Target, a UBX domain-containing protein: MPGIFSFGLIYISDPQTSLMIRFPDGNKQQLAVSRKSKLMALVLYVAENGFSNERYELVTNFPRRKLSYMDFELTLEDVGLYPQESVFVQAR

Starting antibody Fv, numbered sequentially along each chain: VH: QVQLQESGPGLVKPSQTLSLTCTVSGGSLISPYYYWSWIRQPPGKGLEWIGVIDLDGDTLYSPSLKSRVSISWDTSKNQFSLKLSSVTPADTAVYYCARVAILPYTAFFDYWGQGTMVTVSS VL: QSALTQPPSVSGTPGQSVTISCAGANNDIEKGNFVSWYQQLPGTAPKLMIYKVSIRASGIPDRFSGSKSGNTASLTISGLQAEDEADYYCASLTENNIWVFGTGTKLTVL

Co-folded model of the target and the binder:
Amino acid sequence: MPGIFSFGLIYISDPQTSLMIRFPDGNKQQLAVSRKSKLMALVLYVAENGFSNERYELVTNFPRRKLSYMDFELTLEDVGLYPQESVFVQAR
Amino acid sequence: QVQLQESGPGLVKPSQTLSLTCTVSGGSLISPYYYWSWIRQPPGKGLEWIGVIDLDGDTLYSPSLKSRVSISWDTSKNQFSLKLSSVTPADTAVYYCARVAILPYTAFFDYWGQGTMVTVSS
Amino acid sequence: QSALTQPPSVSGTPGQSVTISCAGANNDIEKGNFVSWYQQLPGTAPKLMIYKVSIRASGIPDRFSGSKSGNTASLTISGLQAEDEADYYCASLTENNIWVFGTGTKLTVL
Repeated sequence: MPGIFSFGLIYISDPQTSLMIRFPDGNKQQLAVSRKSKLMALVLYVAENGFSNERYELVTNFPRRKLSYMDFELTLEDVGLYPQESVFVQAR
Repeated sequence: QVQLQESGPGLVKPSQTLSLTCTVSGGSLISPYYYWSWIRQPPGKGLEWIGVIDLDGDTLYSPSLKSRVSISWDTSKNQFSLKLSSVTPADTAVYYCARVAILPYTAFFDYWGQGTMVTVSS
Repeated sequence: QSALTQPPSVSGTPGQSVTISCAGANNDIEKGNFVSWYQQLPGTAPKLMIYKVSIRASGIPDRFSGSKSGNTASLTISGLQAEDEADYYCASLTENNIWVFGTGTKLTVL
């Protein structure tokens, strides 16, 4: 069965990636989604949690990379968010 | 092909501020895939990393130099610059600018300028 | 941040293999694939040879190879040639996003 979509994230598909989304307010969410989900879908998910792309950006911790400036049509795997990674949400 | 070229005074007096500029051609400073770095090499000695700047102007500095170093950029000129304050003769070195490629699980200095010698002397 | 430790010098004769070690402080090399190697010919800027421990940069001959064991990375030059005489540096990105270079190794071809 195809995965269930939320903002274009595919929750029920193998293989998955495990993401820890760390918000500026200290809240954290763990997501298990398909590695083939688009970066745009993650950006939209974060925006729906109150952290719009106009005001906030997604950053990895090591190496430090500014994901929100990459091509949003790339998959999570393409941008190195596989098999697991922490993604930090920070003010622009 | 990306090229980097350092420029600035070759002689600086003690206690003054060393100021260098790196001009980038064949590519843009505005990229999420690269950092822009300064590295130095005292005569007869090894390479010492100074710091980096990214497309947003965010910087990271060597802990040993952080209190005296500032890296900035001018995207309209496709240049980034180094300022090192309160210099002493120990800051005499060849100064290199370099591009850092950032990939998902690795990073490295892929292009270097030719280097410019800066002497700190009265 | 301590520099990565390299032998000050190594030597070999043409056709031999030589190995240059790069030992990390605080497990900087063991924890990641961020080791790169640079050749610096006399009077010139460093040139990228190897990244991600073992991947050759474009145009680098396959007689240059890299490896890692524990907290030590190694650059091996097989089929040593006179033009390989240079200074060699390793580098690594630490977990704090701080770069460290190795102490450098002078390779002499006898």

All structures and binding effects here were computed, and none has been confirmed by experiment.

## Design 1: light-chain N97Q

Light-chain N97, in CDR-L3, hydrogen-bonded to the backbone of target N61 and R64. For this binder, N97Q was predicted to be binding-neutral. The longer amide kept only the N61 bond, while heavy-chain P104 picked up target R65 and light-chain E95 picked up target F62, perhaps compensating. The starting design remained the running best.

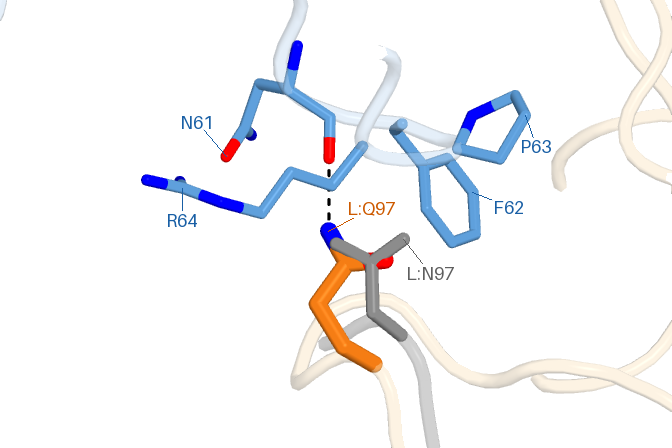
Light-chain N97Q beside target N61, F62, P63 and R64, with the old side chain gray, the new one orange and target residues blue. Here and below, any dashes link polar atoms that lie close in one sampled model; only those that persist from model to model count as bonds in the text.

## Design 2: heavy-chain Y33F

Heavy-chain Y33, in CDR-H1, rested against target M70. For Y33F, predicted binding was steady. Phenylalanine made the same contact, suggesting that the hydroxyl added little. The substitution was not kept.

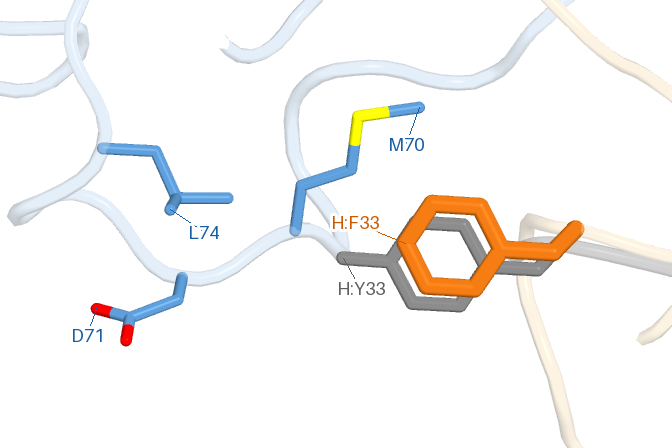
Heavy-chain Y33F near target M70, D71 and L74.

## Design 3: heavy-chain D56E

Heavy-chain D56, in CDR-H2, formed a salt bridge with target K66 and both hydrogen-bonded to and packed against target Y69, though it lay near the like charge of target E57. The predicted change for D56E was an increase in binding, making this the running best. Glutamate kept all of those interactions and also packed against K66. Its extra methylene probably added contact while leaving the charge pair intact.

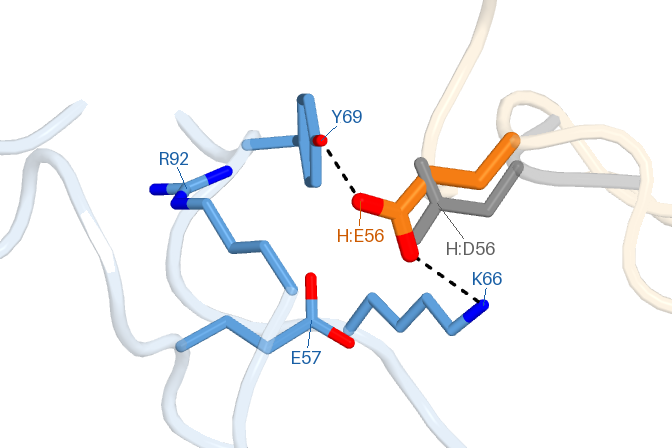
Heavy-chain D56E among target E57, K66, Y69 and R92.

## Design 4: heavy-chain Y33D

Y33D replaced the heavy-chain ring lying on target M70 with a short acid. The binder's modelled hold on the target was essentially unchanged, and the running best stood. Aspartate made no consistent target contact, so together with Y33F this suggested that the position contributed little.

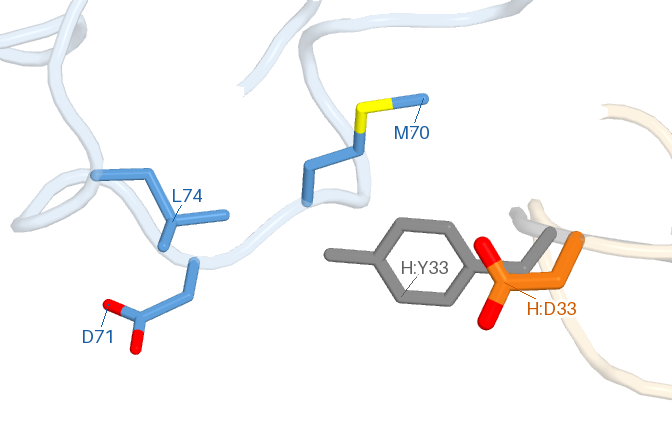
Heavy-chain Y33D near target M70, D71 and L74.

## Design 5: light-chain N97D

N97D swapped the light-chain amide bonded to the backbone of target N61 and R64 for a carboxylate. It was predicted to be binding-neutral and was not kept. Aspartate only grazed the target loop from N61 to R64, so those hydrogen bonds seemed dispensable in this design.

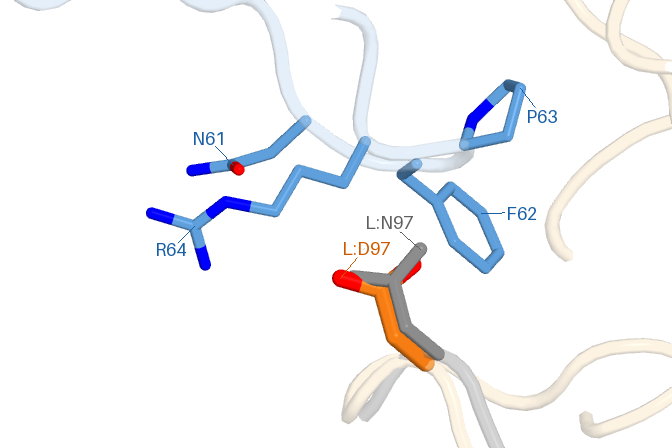
Light-chain N97D beside target N61, F62, P63 and R64.

## Design 6: heavy-chain E56D and L60F

Both substitutions fell in CDR-H2, where heavy-chain E56 engaged target K66 and Y69, and heavy-chain L60 leaned on target R64. For the pair, predicted binding was lower, so E56 and L60 stayed. Aspartate kept the salt bridge but lost the packing against K66, while phenylalanine still met R64. Undoing D56E could account for the drop, leaving the effect of L60F unknown.

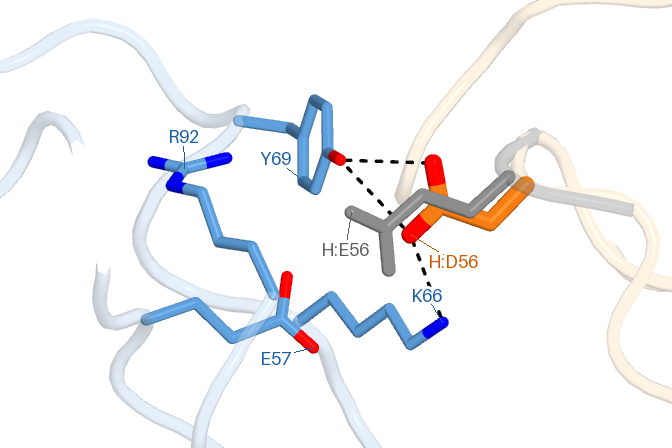
Heavy-chain E56D among target E57, K66, Y69 and R92.

## Design 7: heavy-chain P32I and T106V

Heavy-chain P32, in CDR-H1, sat against target Y69 and M70, while heavy-chain T106, in CDR-H3, just brushed target P63. The computed change for P32I with T106V was a large decrease in binding, and both were discarded. No reliable bound structure emerged, so there were no contacts to interpret. Losing proline's backbone constraint may have mattered, but neither substitution was isolated.

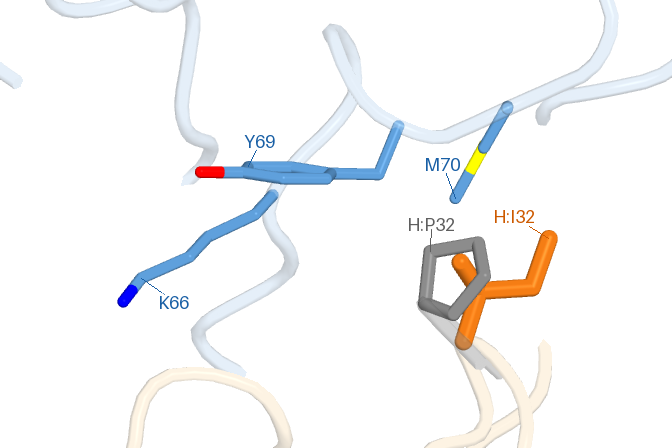
Heavy-chain P32I near target K66, Y69 and M70.

## Design 8: heavy-chain P32T and L103A

P32T changed the same proline on target Y69 and M70, and L103A shortened a CDR-H3 leucine that skimmed target P63 and R65. With the pair, the predicted hold loosened, and the running best stood. Both new residues kept the old contacts, so the contacts did not explain the decline, and either substitution could have caused it.

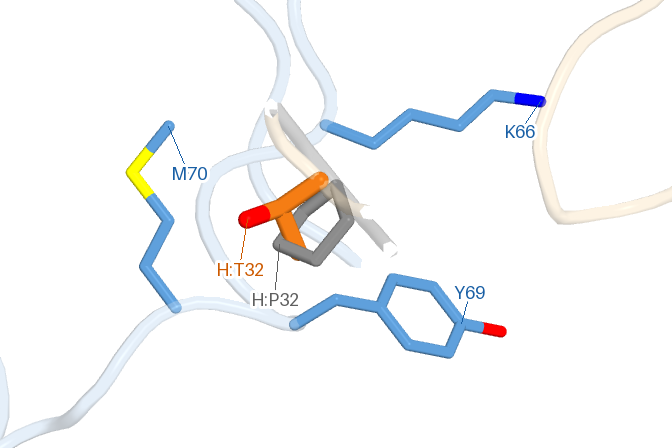
Heavy-chain P32T near target K66, Y69 and M70.

## Design 9: heavy-chain P104D and light-chain E95V

Heavy-chain P104, in CDR-H3, lay against target G80, and light-chain E95, in CDR-L3, against target F62. Together, P104D and E95V were predicted to hinder binding severely, and neither was kept. The complex could not be modelled with confidence. An acid near target D78, or a more flexible CDR-H3, might have been responsible, but so might E95V.

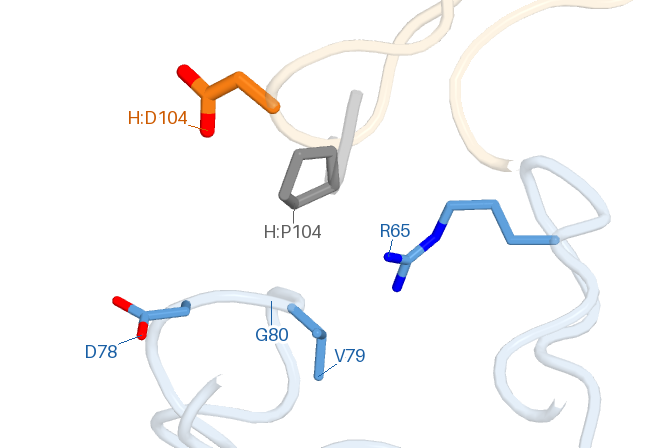
Heavy-chain P104D, laid onto the earlier design's pose, near target R65, D78, V79 and G80.

## Design 10: heavy-chain Y35W and light-chain T94I

Heavy-chain Y35, in CDR-H1, hydrogen-bonded to the backbone of target R64, while light-chain T94, in CDR-L3, was in marginal contact with target F62. For Y35W with T94I, predicted binding was higher, and both entered the running best.

Tryptophan traded the hydrogen bond for packing against R64. Light-chain N97 also began packing there, although heavy-chain Y105 stopped packing against target G80. Isoleucine remained peripheral. A broad indole suits arginine's long, flat-ended side chain, making Y35W the likelier contributor, but it was never tested alone.

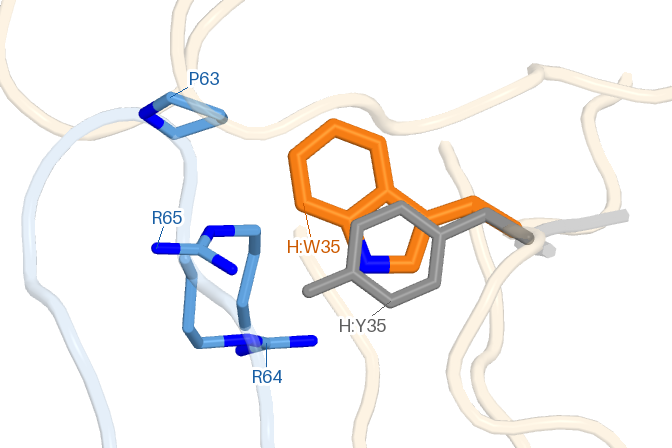
Heavy-chain Y35W beside target P63, R64 and R65.

## Design 11: heavy-chain Y105K

Heavy-chain Y105, in CDR-H3, hydrogen-bonded to the backbone of target G80 and Y82. The predicted change for Y105K was an increase in binding, and it became the running best. Lysine gave up those bonds and formed a salt bridge with E85, on a target strand. Pairing a long, flexible cation with that acid was apparently worth more than the tyrosine's interactions.

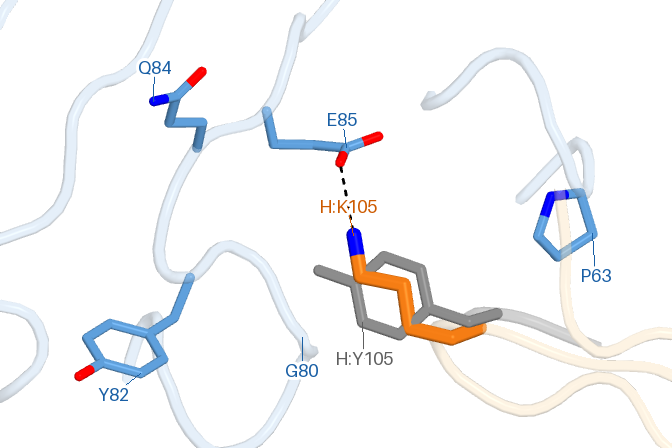
Heavy-chain Y105K near target G80, Y82, Q84 and E85.

## Design 12: light-chain F34I and N97W

Light-chain F34, in CDR-L1, covered target F62 and P63, while light-chain N97 bonded to the backbone of target N61 and R64 and packed against R64. With F34I and N97W, the modelled hold loosened sharply, and both were dropped.

Isoleucine still reached F62 and P63, but tryptophan kept only the R64 packing. Heavy-chain L60 lost R64 and light-chain L93 lost F62, while light-chain N96 gained a hydrogen bond to N61. The interface seemed to have shifted around this target loop, though which substitution drove that was unclear.

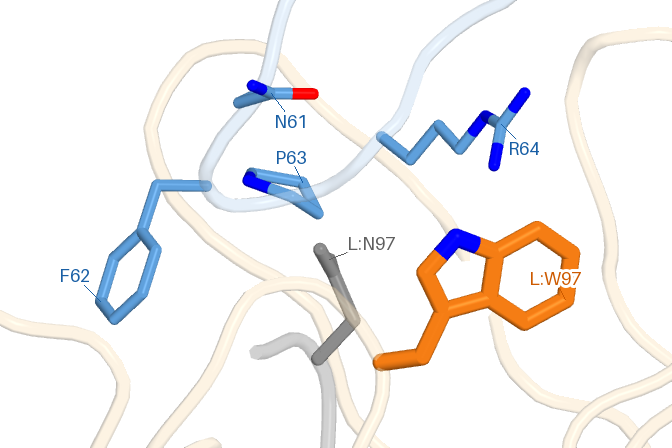
Light-chain N97W beside target N61, F62, P63 and R64.

## Design 13: heavy-chain L55F

Heavy-chain L55, in CDR-H2, nestled against target K66 and Y69. L55F was predicted to hinder binding, so leucine stayed. The ring touched the same residues, but the salt bridges from heavy-chain D54 to target R64 and from heavy-chain K105 to target E85 disappeared, with K105 bonding to the target Y82 backbone instead. The extra bulk may have nudged the binder out of position.

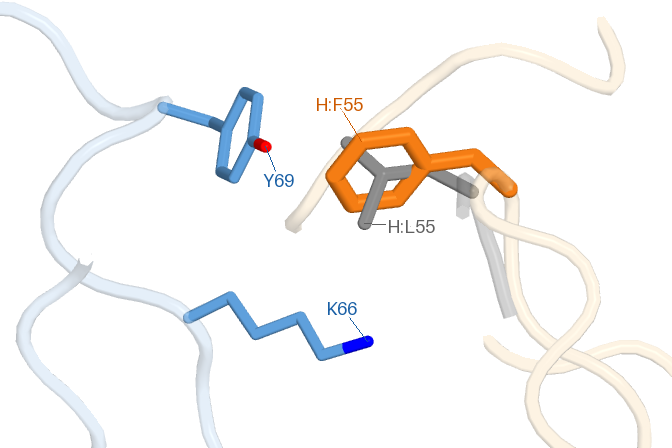
Heavy-chain L55F against target K66 and Y69.

## Design 14: heavy-chain L55F and P104A

This design combined L55F, beside target K66 and Y69, with P104A, at a proline that now packed against target R65, V79 and G80. Predicted binding was far lower, and the running best stood. Phenylalanine kept its local contacts, but alanine only skimmed the proline's patch. Since L55F alone cost less, P104A probably added to the loss, through reduced packing or loop rigidity.

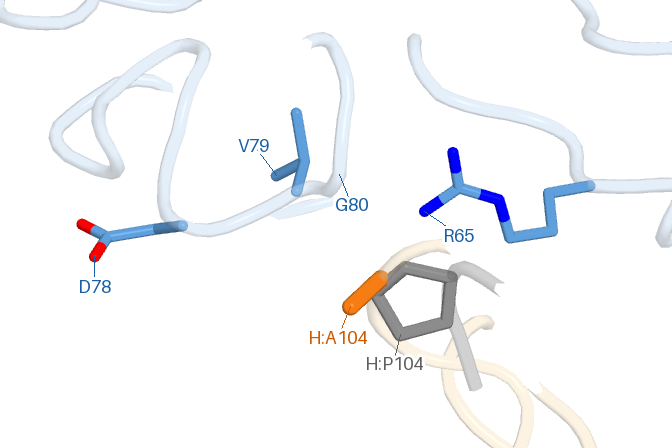
Heavy-chain P104A near target R65, D78, V79 and G80.

## Design 15: light-chain L93K

Light-chain L93, in CDR-L3, packed against target F62 and P63. The computed change for L93K was a large decrease in binding, and leucine was retained. Lysine still touched both residues, but light-chain N97 lost its backbone hydrogen bonds and heavy-chain L60 lost target R64. A charge was probably poorly accommodated against this nonpolar patch, unsettling its neighbours.

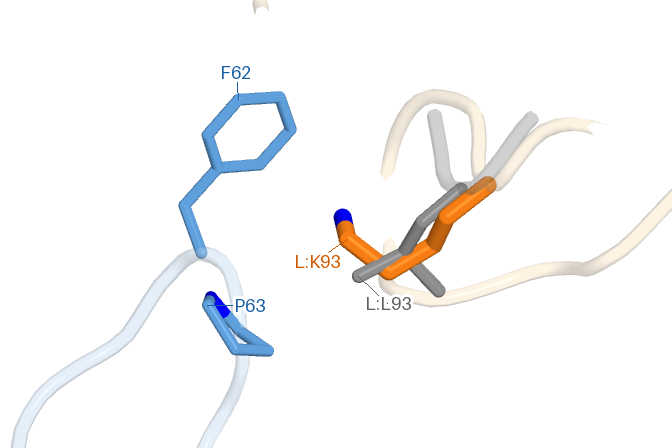
Light-chain L93K against target F62 and P63.

## Design 16: heavy-chain P32H

P32H replaced the heavy-chain proline on target Y69 and M70, with no accompanying substitution. The predicted hold loosened, so proline stayed. Histidine reached both residues, while heavy-chain Y33 lost M70, a contact that had seemed expendable earlier. Every design lacking P32 fared worse, which suggested that its compact ring or its constraint on the loop mattered.

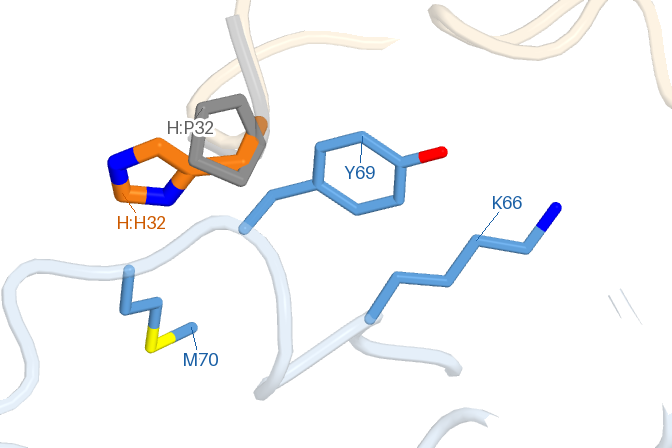
Heavy-chain P32H near target K66, Y69 and M70.

## Design 17: light-chain N97T

N97T put a short, branched side chain where light-chain N97 bonded to the backbone of target N61 and R64 and packed against R64. It was predicted to hinder binding greatly and was not kept. Threonine made no lasting target contact. Heavy-chain D54 and L60 also lost R64, and light-chain L93 lost target F62.

Lost hydrogen bonds alone would not explain this, because N97D had shed them without penalty. Branching may have distorted CDR-L3, or the position may have become more important once it packed against R64, which it had not done when N97Q and N97D were tried.

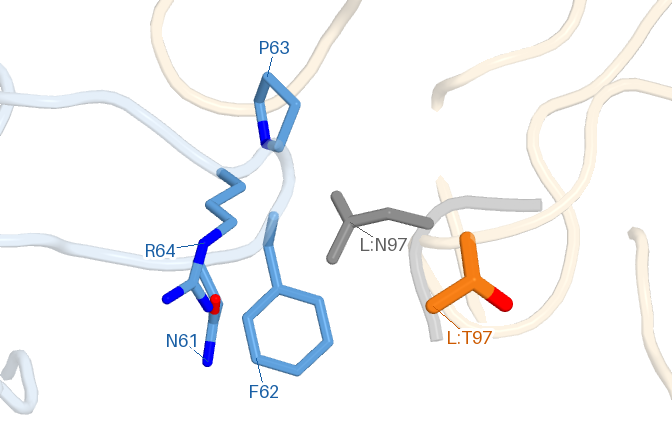
Light-chain N97T beside target N61, F62, P63 and R64.

## The overall best and what the target wants

Design 11 was the overall best, carrying heavy-chain Y35W, D56E and Y105K with light-chain T94I. Its interface was confidently modelled, and its predicted binding was far better than that of the starting design.

Final sequence: VH: QVQLQESGPGLVKPSQTLSLTCTVSGGSLISPYYWWSWIRQPPGKGLEWIGVIDLEGDTLYSPSLKSRVSISWDTSKNQFSLKLSSVTPADTAVYYCARVAILPKTAFFDYWGQGTMVTVSS VL: QSALTQPPSVSGTPGQSVTISCAGANNDIEKGNFVSWYQQLPGTAPKLMIYKVSIRASGIPDRFSGSKSGNTASLTISGLQAEDEADYYCASLIENNIWVFGTGTKLTVL

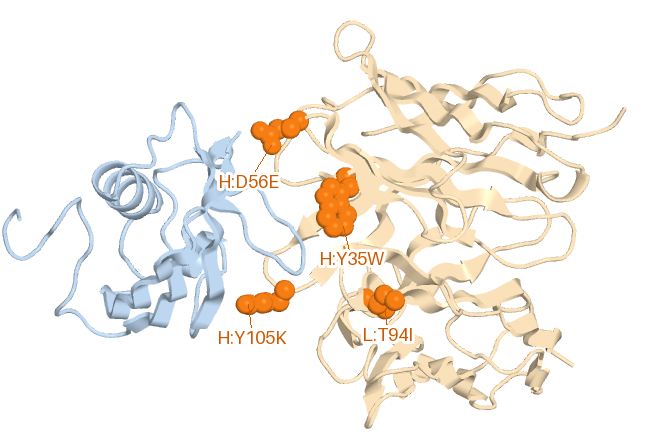
The final complex, with the target pale blue, the binder pale orange and side chains that differ from the start as orange spheres.

The predictions favored a binder that closely surrounded the target loop from N61 to K66. Target F62 and P63 suited nonpolar partners, supplied by light-chain F34 and L93. Target R64 was held by packing from heavy-chain W35 and L60, a salt bridge from heavy-chain D54 and backbone hydrogen bonds from light-chain N97. Target K66 paired with the acids at heavy-chain 54, 56 and 58, with glutamate preferred over aspartate at 56.

Beyond that loop, the predictions favored compact heavy-chain P32 and L55 against target Y69, heavy-chain P104 against target R65, V79 and G80, and lysine at heavy-chain 105 to reach target E85. Heavy-chain 33 was tolerant. They argued against replacing either proline, putting phenylalanine at heavy-chain 55, placing lysine at light-chain 93 or using threonine at light-chain 97.